# Fitting a nanobody to a Trm112 family protein

The surface this nanobody covers runs from the target's N-terminal tail across a short helix and onto neighbouring loops, mixing hydrophobic side chains with charged ones. The target is a Trm112 family protein from a Thermoproteota archaeon.

Target sequence: MVDLRRRLLDVLACPACHHHPLKLEVHFEEEVEWSGQRPTRPLCERYCALNGGPLPEDPEICVECMRRDVVAGSLVCERCGRRYGISEGVPDLLIS

Starting nanobody: EVQLVESGGGQVETGGSLRLSCQASGSISSILATAWFRQRPGKEREFVATILSKKGITTYGSSVKGRFTISRDNAKSTVYLQMNSLKPEDTAVYYCYAIGRYGDSWGQGTQVTVSS

The two are predicted to dock like this:
């Protein structure tokens, strides 16, 4: 139920090199119901993981973002090349 | 519907330590992640640290790596930021931020001042 939302990439960094943003590769996602108020400004502070870049000018796209939970995929650090799996909606952001 | 209250700010000498607290109330089961941001004088807000609600996974900004630790106490609905080896550059207003299933919440901020 508490699965990865694209919005979380706005506050995630590579655990090894601390690079932001991590890139998201989605393998499986589920549509979920969202009934929050329609946003008048972008929900994120610095990175839009739905667009893969800058915050959108039209915040209506954030409604689509909030209706999707990422169940499986990968987070990729483009600085160091490390990949972190997402399974059952939980990113494995650990290094040994 | 989540309210956040920060505490623990204050003045400390260079090299000192402080622990900030962020207590959540309201719809706390909807919180997906809790983060700390800070705003230094004349600068834009910058990311400090995040803890995910699921499994307590943490990430940090590069400027605080190794000096700050984010943690949580679920029984108290509180997220902490332990700040060690403080430098004058850490002087800022620190904000607690919650990403929720249905919306976000910001705290009011707590001032941290690190003197030379």
């Amino acid at each position: 139920m508490v699965d990865l939302r694209r919005r979380l990439l706005d506050v995630l960094a590579c655990p090894a090199c601390h690079h932001h943003p991590l890139k998201l590769e989605v393998h499986f996602e589920e549509e979920v119901e969202w009934s929050g108020q329609r946003p008048t400004r972008p929900l994120c502070e610095r990175y839009c993981a739905l667009n893969g870049g800058p915050l959108p000018e039209d915040p209506e796209i954030c409604v689509e973002c909030m209706r999707r939970d990422v169940v499986a995929g990968s987070l990729v650090c483009e600085r160091c090349g490390r990949r972190y799996g997402i399974s059952e909606g939980v990113p494995d952001l650990l290094i040994s | 519907e989540v309210q956040l209250v920060e505490s623990g700010g204050g003045q400390v000498e260079t090299g000192g330590s402080l622990r900030l607290s962020c207590q959540a109330s309201g719809s706390i089961s909807s919180i997906l992640a809790t983060a700390w941001f800070r705003q230094r004088p004349g600068k834009e807000r910058e990311f400090v640290a995040t803890i995910l609600s699921k499994k307590g996974i943490t990430t940090y900004g590069s400027s605080v790596k190794g000096r700050f630790t984010i943690s949580r106490d679920n029984a108290k609905s509180t997220v902490y930021l332990q700040m060690n080896s403080l430098k004058p550059e850490d002087t800022a207003v620190y904000y607690c931020y919650a990403i929720g299933r249905y919306g976000d919440s910001w705290g009011q901020g707590t001032q941290v001042t690190v003197s030379s």

Residues are numbered sequentially along each chain, not by an antibody scheme. All structures and outcomes here come from computation and interface scoring, with nothing measured by experiment. Each candidate mutates the running best, initially the starting nanobody, and is compared with it.

## CDR3 and the target backbone around Val11

Q: The binder's Gly100, in CDR3, only grazes the target's Met66. What does G100L do?

A: Predicted binding is stronger, and G100L is carried forward. Leu100 itself just brushes the target's Arg7, but its neighbours gain contacts: Arg101 packs against the target's Arg5, Tyr102 hydrogen-bonds to the backbone of Glu33, and the Gly103 backbone bonds to Arg7. The binder's Lys54 loses its salt bridge to the target's Asp3. Replacing a flexible glycine may settle the loop in a useful shape.

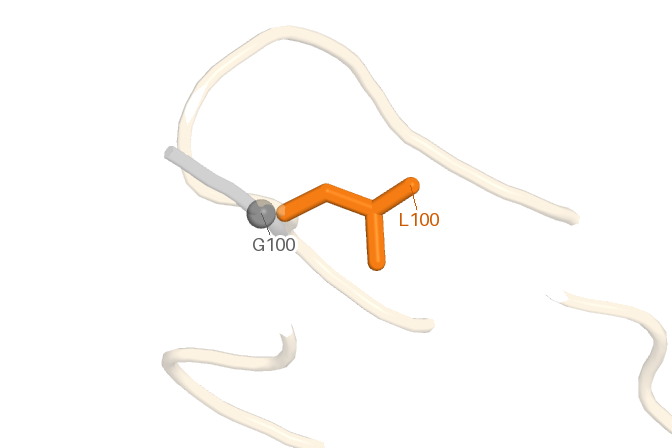
G100L in close-up, with the old side chain gray and the new one orange; target residues, blue in these views, are too distant to appear here. Each close-up shows one of several predicted models, with close polar atoms joined by dashes; the discussion ignores those that don't recur across predictions.

Q: Thr59 in the binder's CDR2 hydrogen-bonds to the backbone of the target's Val11 and Ala13 and packs against Ala13. How does T59Q fare?

A: It is expected to be a much weaker binder, and no reliable pose emerges. Glutamine is also polar, but probably too long to make threonine's close-range bonds.

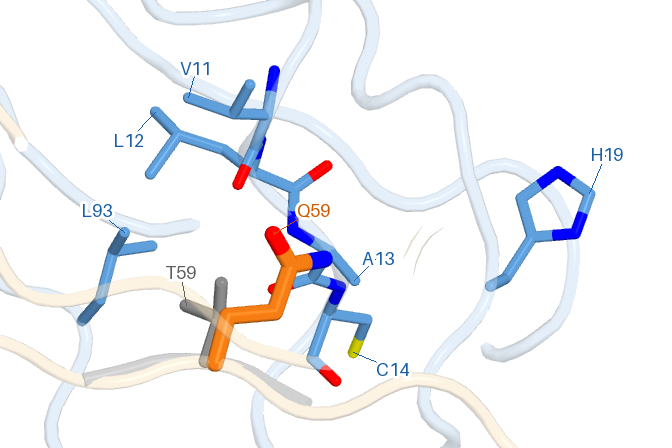
T59Q laid onto the earlier pose, with the target's Val11, Ala13 and nearby residues.

Q: The binder's Asp104 forms a salt bridge with the target's Arg7 and lies near the like-charged Glu45. What about D104N?

A: This candidate is superior by the score and becomes the running best. Asn104 hydrogen-bonds to the backbone of the target's Leu43. The binder's Tyr97 trades its bond to Arg7 for packing on Glu45, the backbones of Leu100 and Arg101 bond to Arg7, and Arg101 loses a salt bridge to the target's Asp69. Relieving repulsion from Glu45 plausibly outweighs the lost charge pairs.

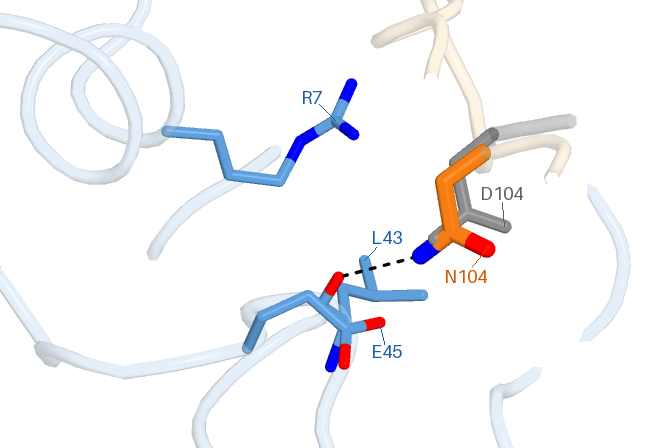
D104N with the target's Arg7, Leu43 and Glu45.

Q: The binder's Thr50 packs against the target's Val11 and hydrogen-bonds to its backbone. What follows from T50I?

A: Predicted binding is far weaker, and the nanobody cannot be placed with confidence. Isoleucine keeps threonine's branching but lacks the hydroxyl, which suggests that the hydrogen bond matters.

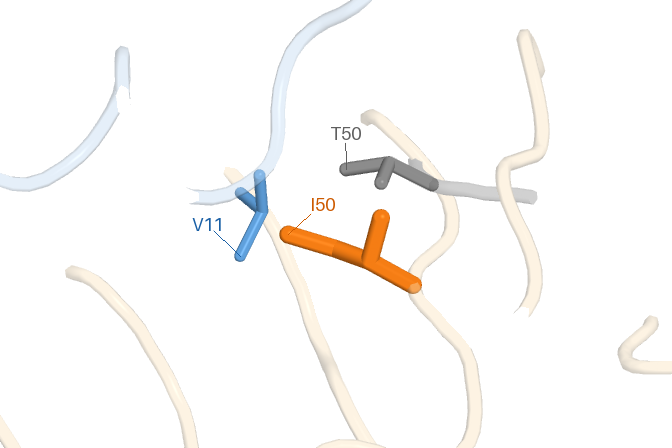
T50I beside the target's Val11.

## The edges near Arg5, Leu43 and Leu93

Q: The binder's Ile57 rests on the target's Leu93. Its Arg101 bonds through the backbone to the target's Arg5 and Arg7, and packs against Arg5 despite their shared charge. What does I57P/R101Y do?

A: The pair is expected to make a stronger binder, and both mutations stay. Pro57 still rests on Leu93, while Tyr101 keeps the backbone bonds and packs on the target's Val2 and Arg5. The binder's Lys54 gains a bond to the target's Glu88 backbone, and Thr59 loses its bond to Val11. Removing a positive charge beside Arg5 is a reasonable explanation, but neither mutation is tested alone.

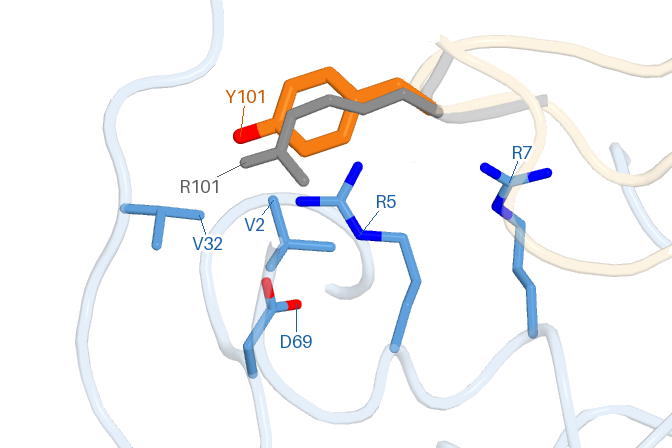
R101Y with the target's Val2, Arg5, Arg7, Val32 and Asp69.

Q: The binder's Ser53 has no consistent target contact, while Asn104 bonds to the backbone of the target's Leu43. How does S53M/N104V compare?

A: It is far inferior by the score. Met53 finds no lasting partner, and Val104 packs on Leu43 without the hydrogen bond. The pose shifts, bringing the binder's Arg45 near the target's Arg41 and costing contacts with the target's Val11, Glu88 and Pro91. Losing the polar side chain at 104 may be responsible, though Met53 could contribute.

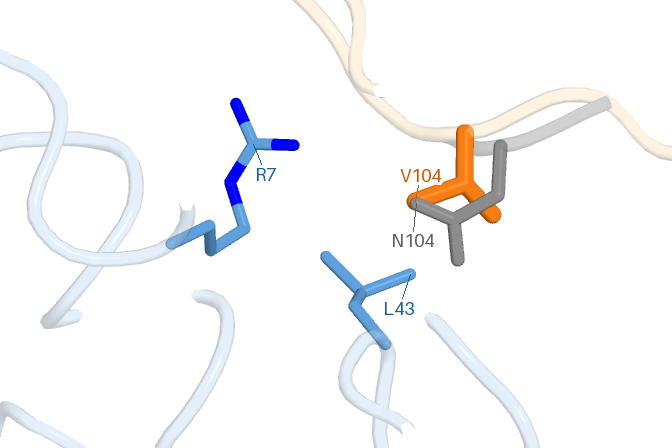
N104V with the target's Arg7 and Leu43.

Q: The binder's Pro57 sits against the target's Leu93. What happens with P57R?

A: Predicted binding is much weaker. Arg57 reaches both Leu93 and Leu94, and the binder's Tyr101 gains a bond to the target's Asp69, but Tyr97 and Trp106 lose interactions with the target's Glu45. A long, charged side chain probably suits this hydrophobic spot poorly.

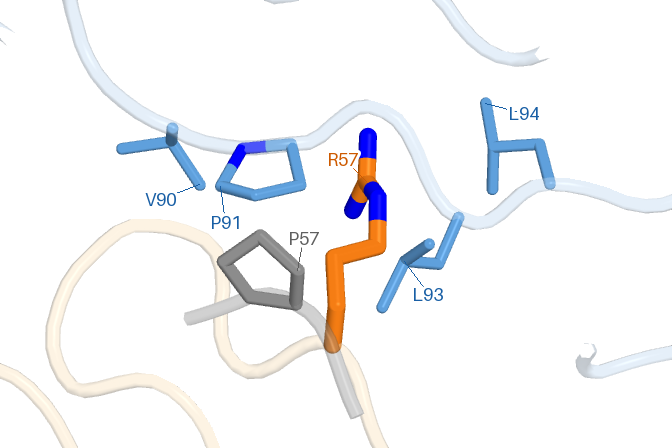
P57R with the target's Val90, Pro91, Leu93 and Leu94.

## The N-terminal tail and helix

Q: Ile99 in the binder's CDR3 packs against the target's Arg7, Leu8 and Val11. What is the effect of I99L?

A: The candidate is expected to be a weaker binder. Leu99 retains Arg7 and Leu8 but misses Val11. The binder's Ala35 also loses Val11, and Leu52 loses the target's Leu12 and Pro91. The two side chains are isomers, so shape is the likely cause.

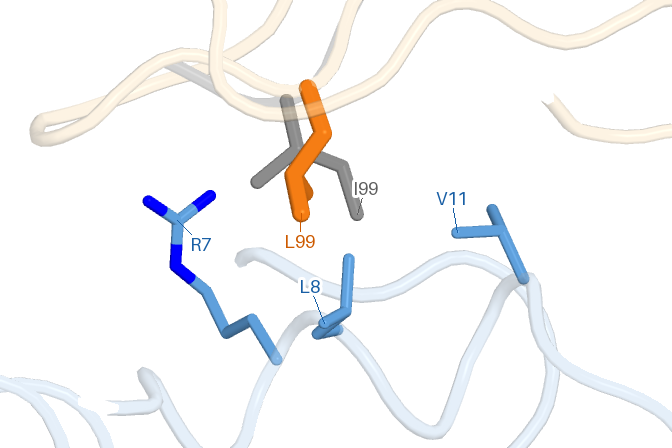
I99L against the target's Arg7, Leu8 and Val11.

Q: The binder's Leu32 packs on the target's Arg5. Its Lys54 touches the target's Met1 and Val90, bonds to the backbones of Val2 and Glu88, and again pairs with Asp3. What does L32Y/K54Y bring?

A: Predicted binding is weaker. Tyr32 keeps Arg5, adding a bond to its backbone and packing on Leu8. Tyr54 keeps Met1 and Val90 but none of lysine's polar interactions, and the binder's Leu52 loses the target's Leu12. The missing lysine amine may be the main cost, although the two effects cannot be separated.

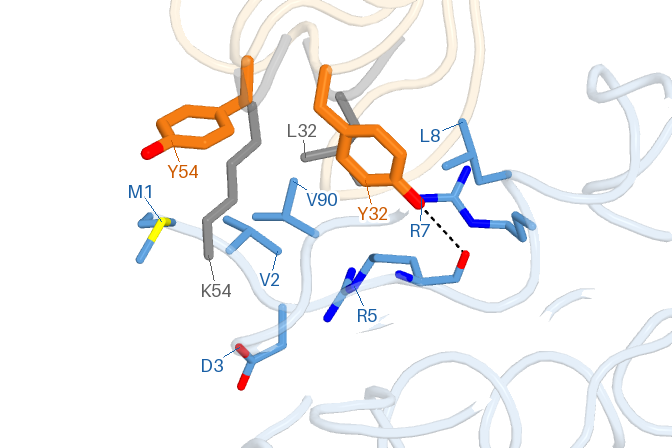
L32Y/K54Y with target residues including Asp3, Arg5, Leu8 and Val90.

Q: The binder's Leu52 nestles against the target's Leu8, Leu12 and Pro91. Where does L52D lead?

A: It ranks as far inferior by the score, with no dependable binding pose. A carboxylate among these hydrophobic residues would have to shed water without gaining a polar partner.

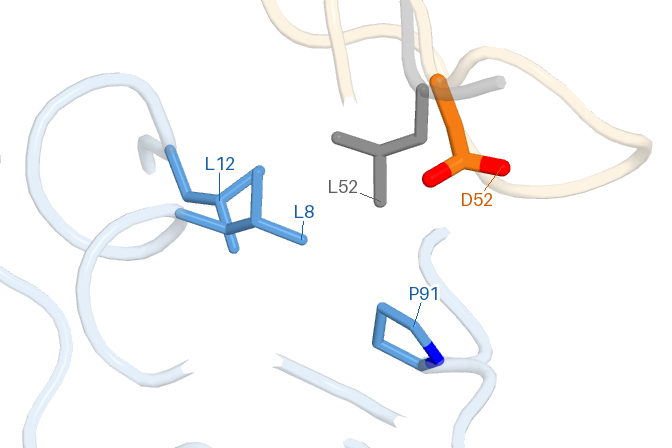
L52D laid onto the earlier pose, with the target's Leu8, Leu12 and Pro91.

Q: Ala33 in the binder's CDR1 makes only glancing contact with the target's Leu8 and Val11. How about A33E?

A: Predicted binding becomes much weaker. Glu33 forms a salt bridge with the target's Arg5, but the nanobody shifts. Its Phe47 moves from the target's Val11 and Arg46 to Leu12 and Leu93, and its Ala35 loses Val11. The new charge pair seems to come at the expense of central packing.

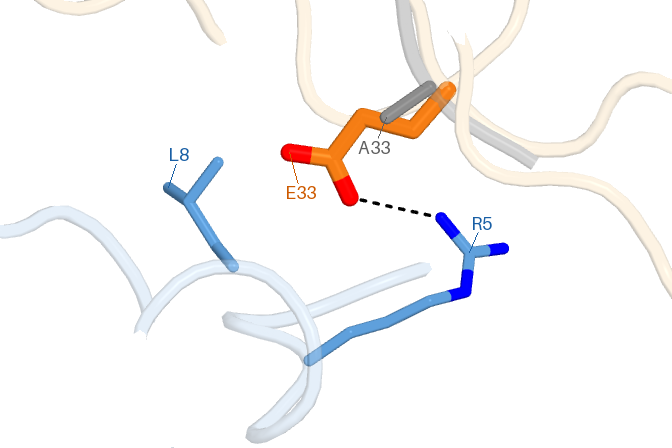
A33E with the target's Arg5 and Leu8, the old binder laid onto the new pose.

## Around Arg7 and Val11

Q: The binder's Leu100 uses its backbone to hydrogen-bond to the target's Arg7. What does L100Y change?

A: This is expected to be a weaker binder. Tyr100 keeps the bond and adds no contact, while the binder's Lys54 loses the target's Glu88 and Val90. The local contacts do not explain the decline.

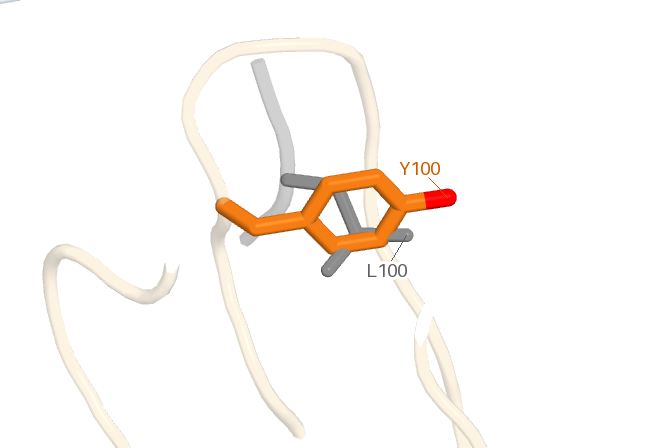
L100Y, with no target residue close enough to be drawn.

Q: The binder's Thr50 still packs on the target's Val11 and bonds to its backbone. What happens with T50W?

A: The result is far inferior by the score, and no convincing pose is found. Tryptophan removes the hydroxyl, as isoleucine does, and its large ring probably crowds the site too.

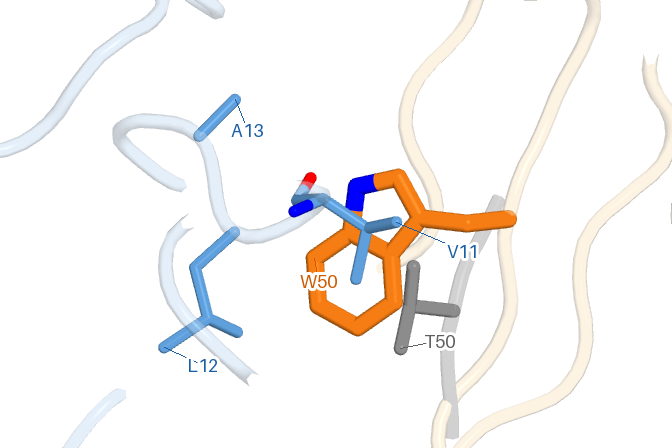
T50W with the target's Val11, Leu12 and Ala13.

Q: The binder's Ile99 touches the target's Arg7, Leu8 and Val11, and the Leu100 backbone bonds to Arg7. How does I99V/L100V do?

A: Predicted binding is weaker. The valines keep all these interactions, so the contacts offer no clear reason. Smaller side chains may fill the space less well, but either mutation could be responsible.

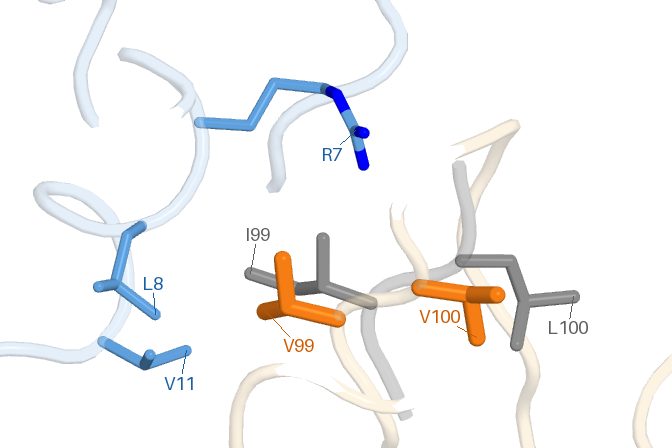
I99V/L100V with the target's Arg7, Leu8 and Val11.

Q: What does T50L do at the binder's Thr50, with its packing and hydrogen bond to the target's Val11?

A: A much weaker binder is expected, again without a trustworthy pose. Three differently shaped hydrophobic replacements share this result, pointing to a need for threonine's hydroxyl, its small size, or both.

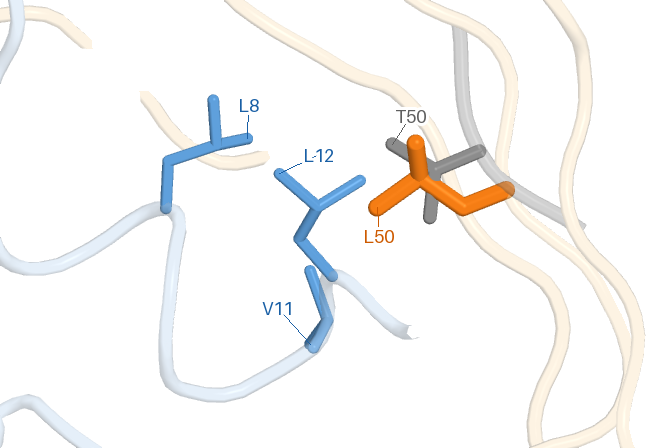
T50L with the target's Leu8, Val11 and Leu12.

Q: The binder's Asn104 hydrogen-bonds to the target's Leu43 backbone. What comes of N104L?

A: Predicted binding is far weaker, and the complex has no well-defined arrangement. Leucine is close to asparagine in size but cannot make the side-chain bond. This single mutation supports the idea that the position needs polarity.

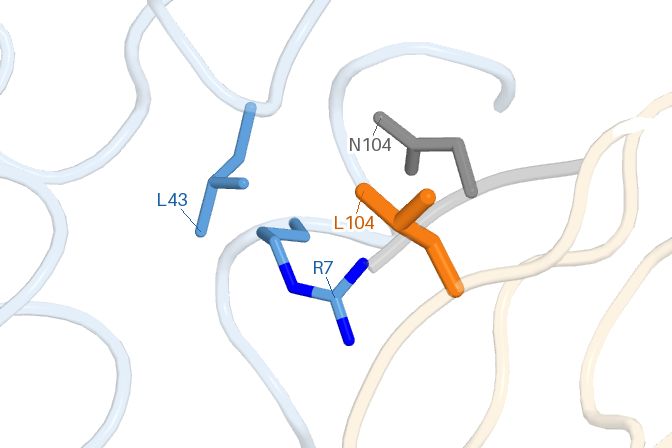
N104L with the target's Arg7 and Leu43.

Q: The backbone of the binder's Gly103 bonds to the target's Arg7. What is the effect of G103D?

A: The candidate is superior by the score and takes over as the running best. Asp103 keeps the same backbone bond, so the contacts leave the gain unexplained. A negative charge near Arg7 or a less flexible loop might help, though no salt bridge appears.

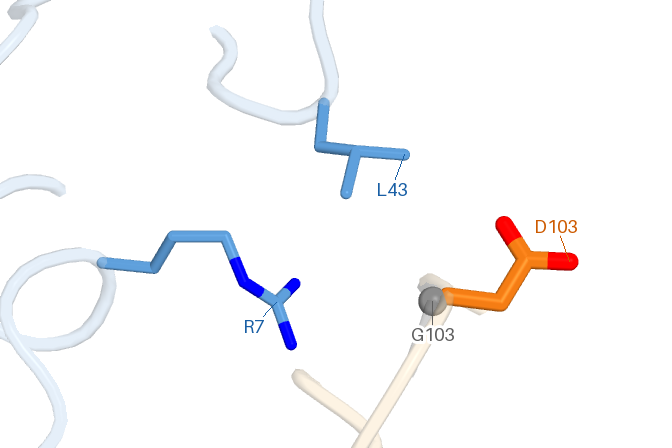
G103D with the target's Arg7 and Leu43.

## CDR2 beside Pro91 and Leu93

Q: The binder's Thr58 lightly brushes the target's Leu93. How does T58D fare?

A: It is expected to be a far weaker binder. Asp58 makes no stable target contact. Elsewhere, the binder's Phe37, Leu52 and Lys54 lose the target's Arg46, Pro91 and Met1, respectively. The effect looks indirect, perhaps through a change in the shape of CDR2.

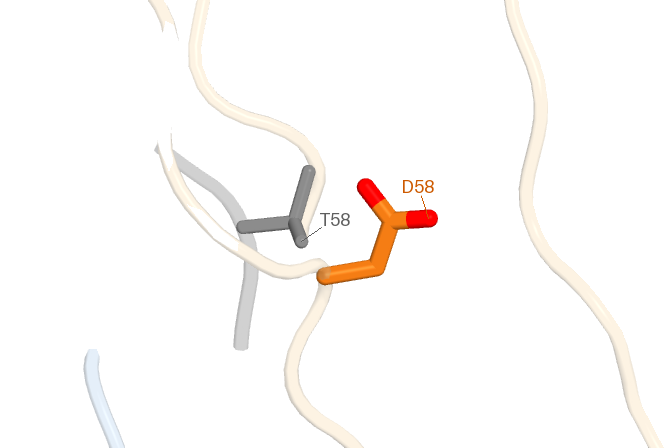
T58D, with no target residue near enough to show.

Q: The binder's Leu52 packs against the target's Leu12 and Pro91. What does L52N do?

A: Predicted binding is much weaker, with no credible pose. Neutral asparagine fares like aspartate, so the likely problem is the loss of hydrophobic packing more than charge itself.

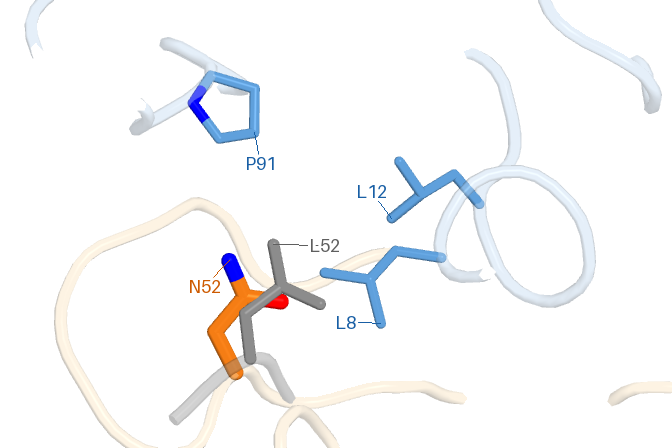
L52N laid onto the earlier pose, with the target's Leu8, Leu12 and Pro91.

## The whole interface

The best design overall carries I57P/G100L/R101Y/G103D/D104N. It is far superior to the starting nanobody by the score, and its interface is modelled with confidence.

Final nanobody: EVQLVESGGGQVETGGSLRLSCQASGSISSILATAWFRQRPGKEREFVATILSKKGPTTYGSSVKGRFTISRDNAKSTVYLQMNSLKPEDTAVYYCYAILYYDNSWGQGTQVTVSS

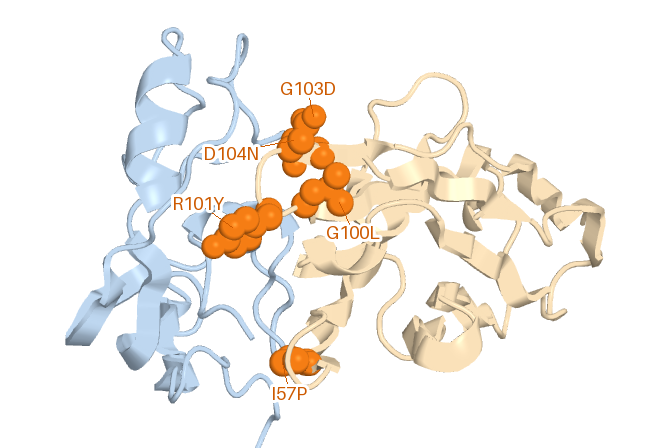
The final complex, with the target pale blue, the binder pale orange and the side chains that differ from the start as orange spheres.

The predictions favor a snug fit around the target's Val11, supplied by the binder's Ala35, Phe37, Phe47, Thr50, Tyr97 and Ile99. Small hydroxyl-bearing threonines at binder positions 50 and 59 reach the target backbone. Leucine at 52 covers the target's Leu12 and Pro91, and isoleucine is preferred at 99.

In CDR3, the predictions favor leucine at 100, aspartate at 103 and a neutral, polar asparagine at 104, in a loop whose backbone bonds repeatedly to the target's Arg7. Tyr101 with Pro57 is favored as a pair, and Lys54 appears worth keeping opposite the target's Asp3. They argue against hydrophobic replacements at 50 and 104, polar ones at 52, glutamine at 59, and the charges tried at 33, 57 and 58, even where a new salt bridge forms.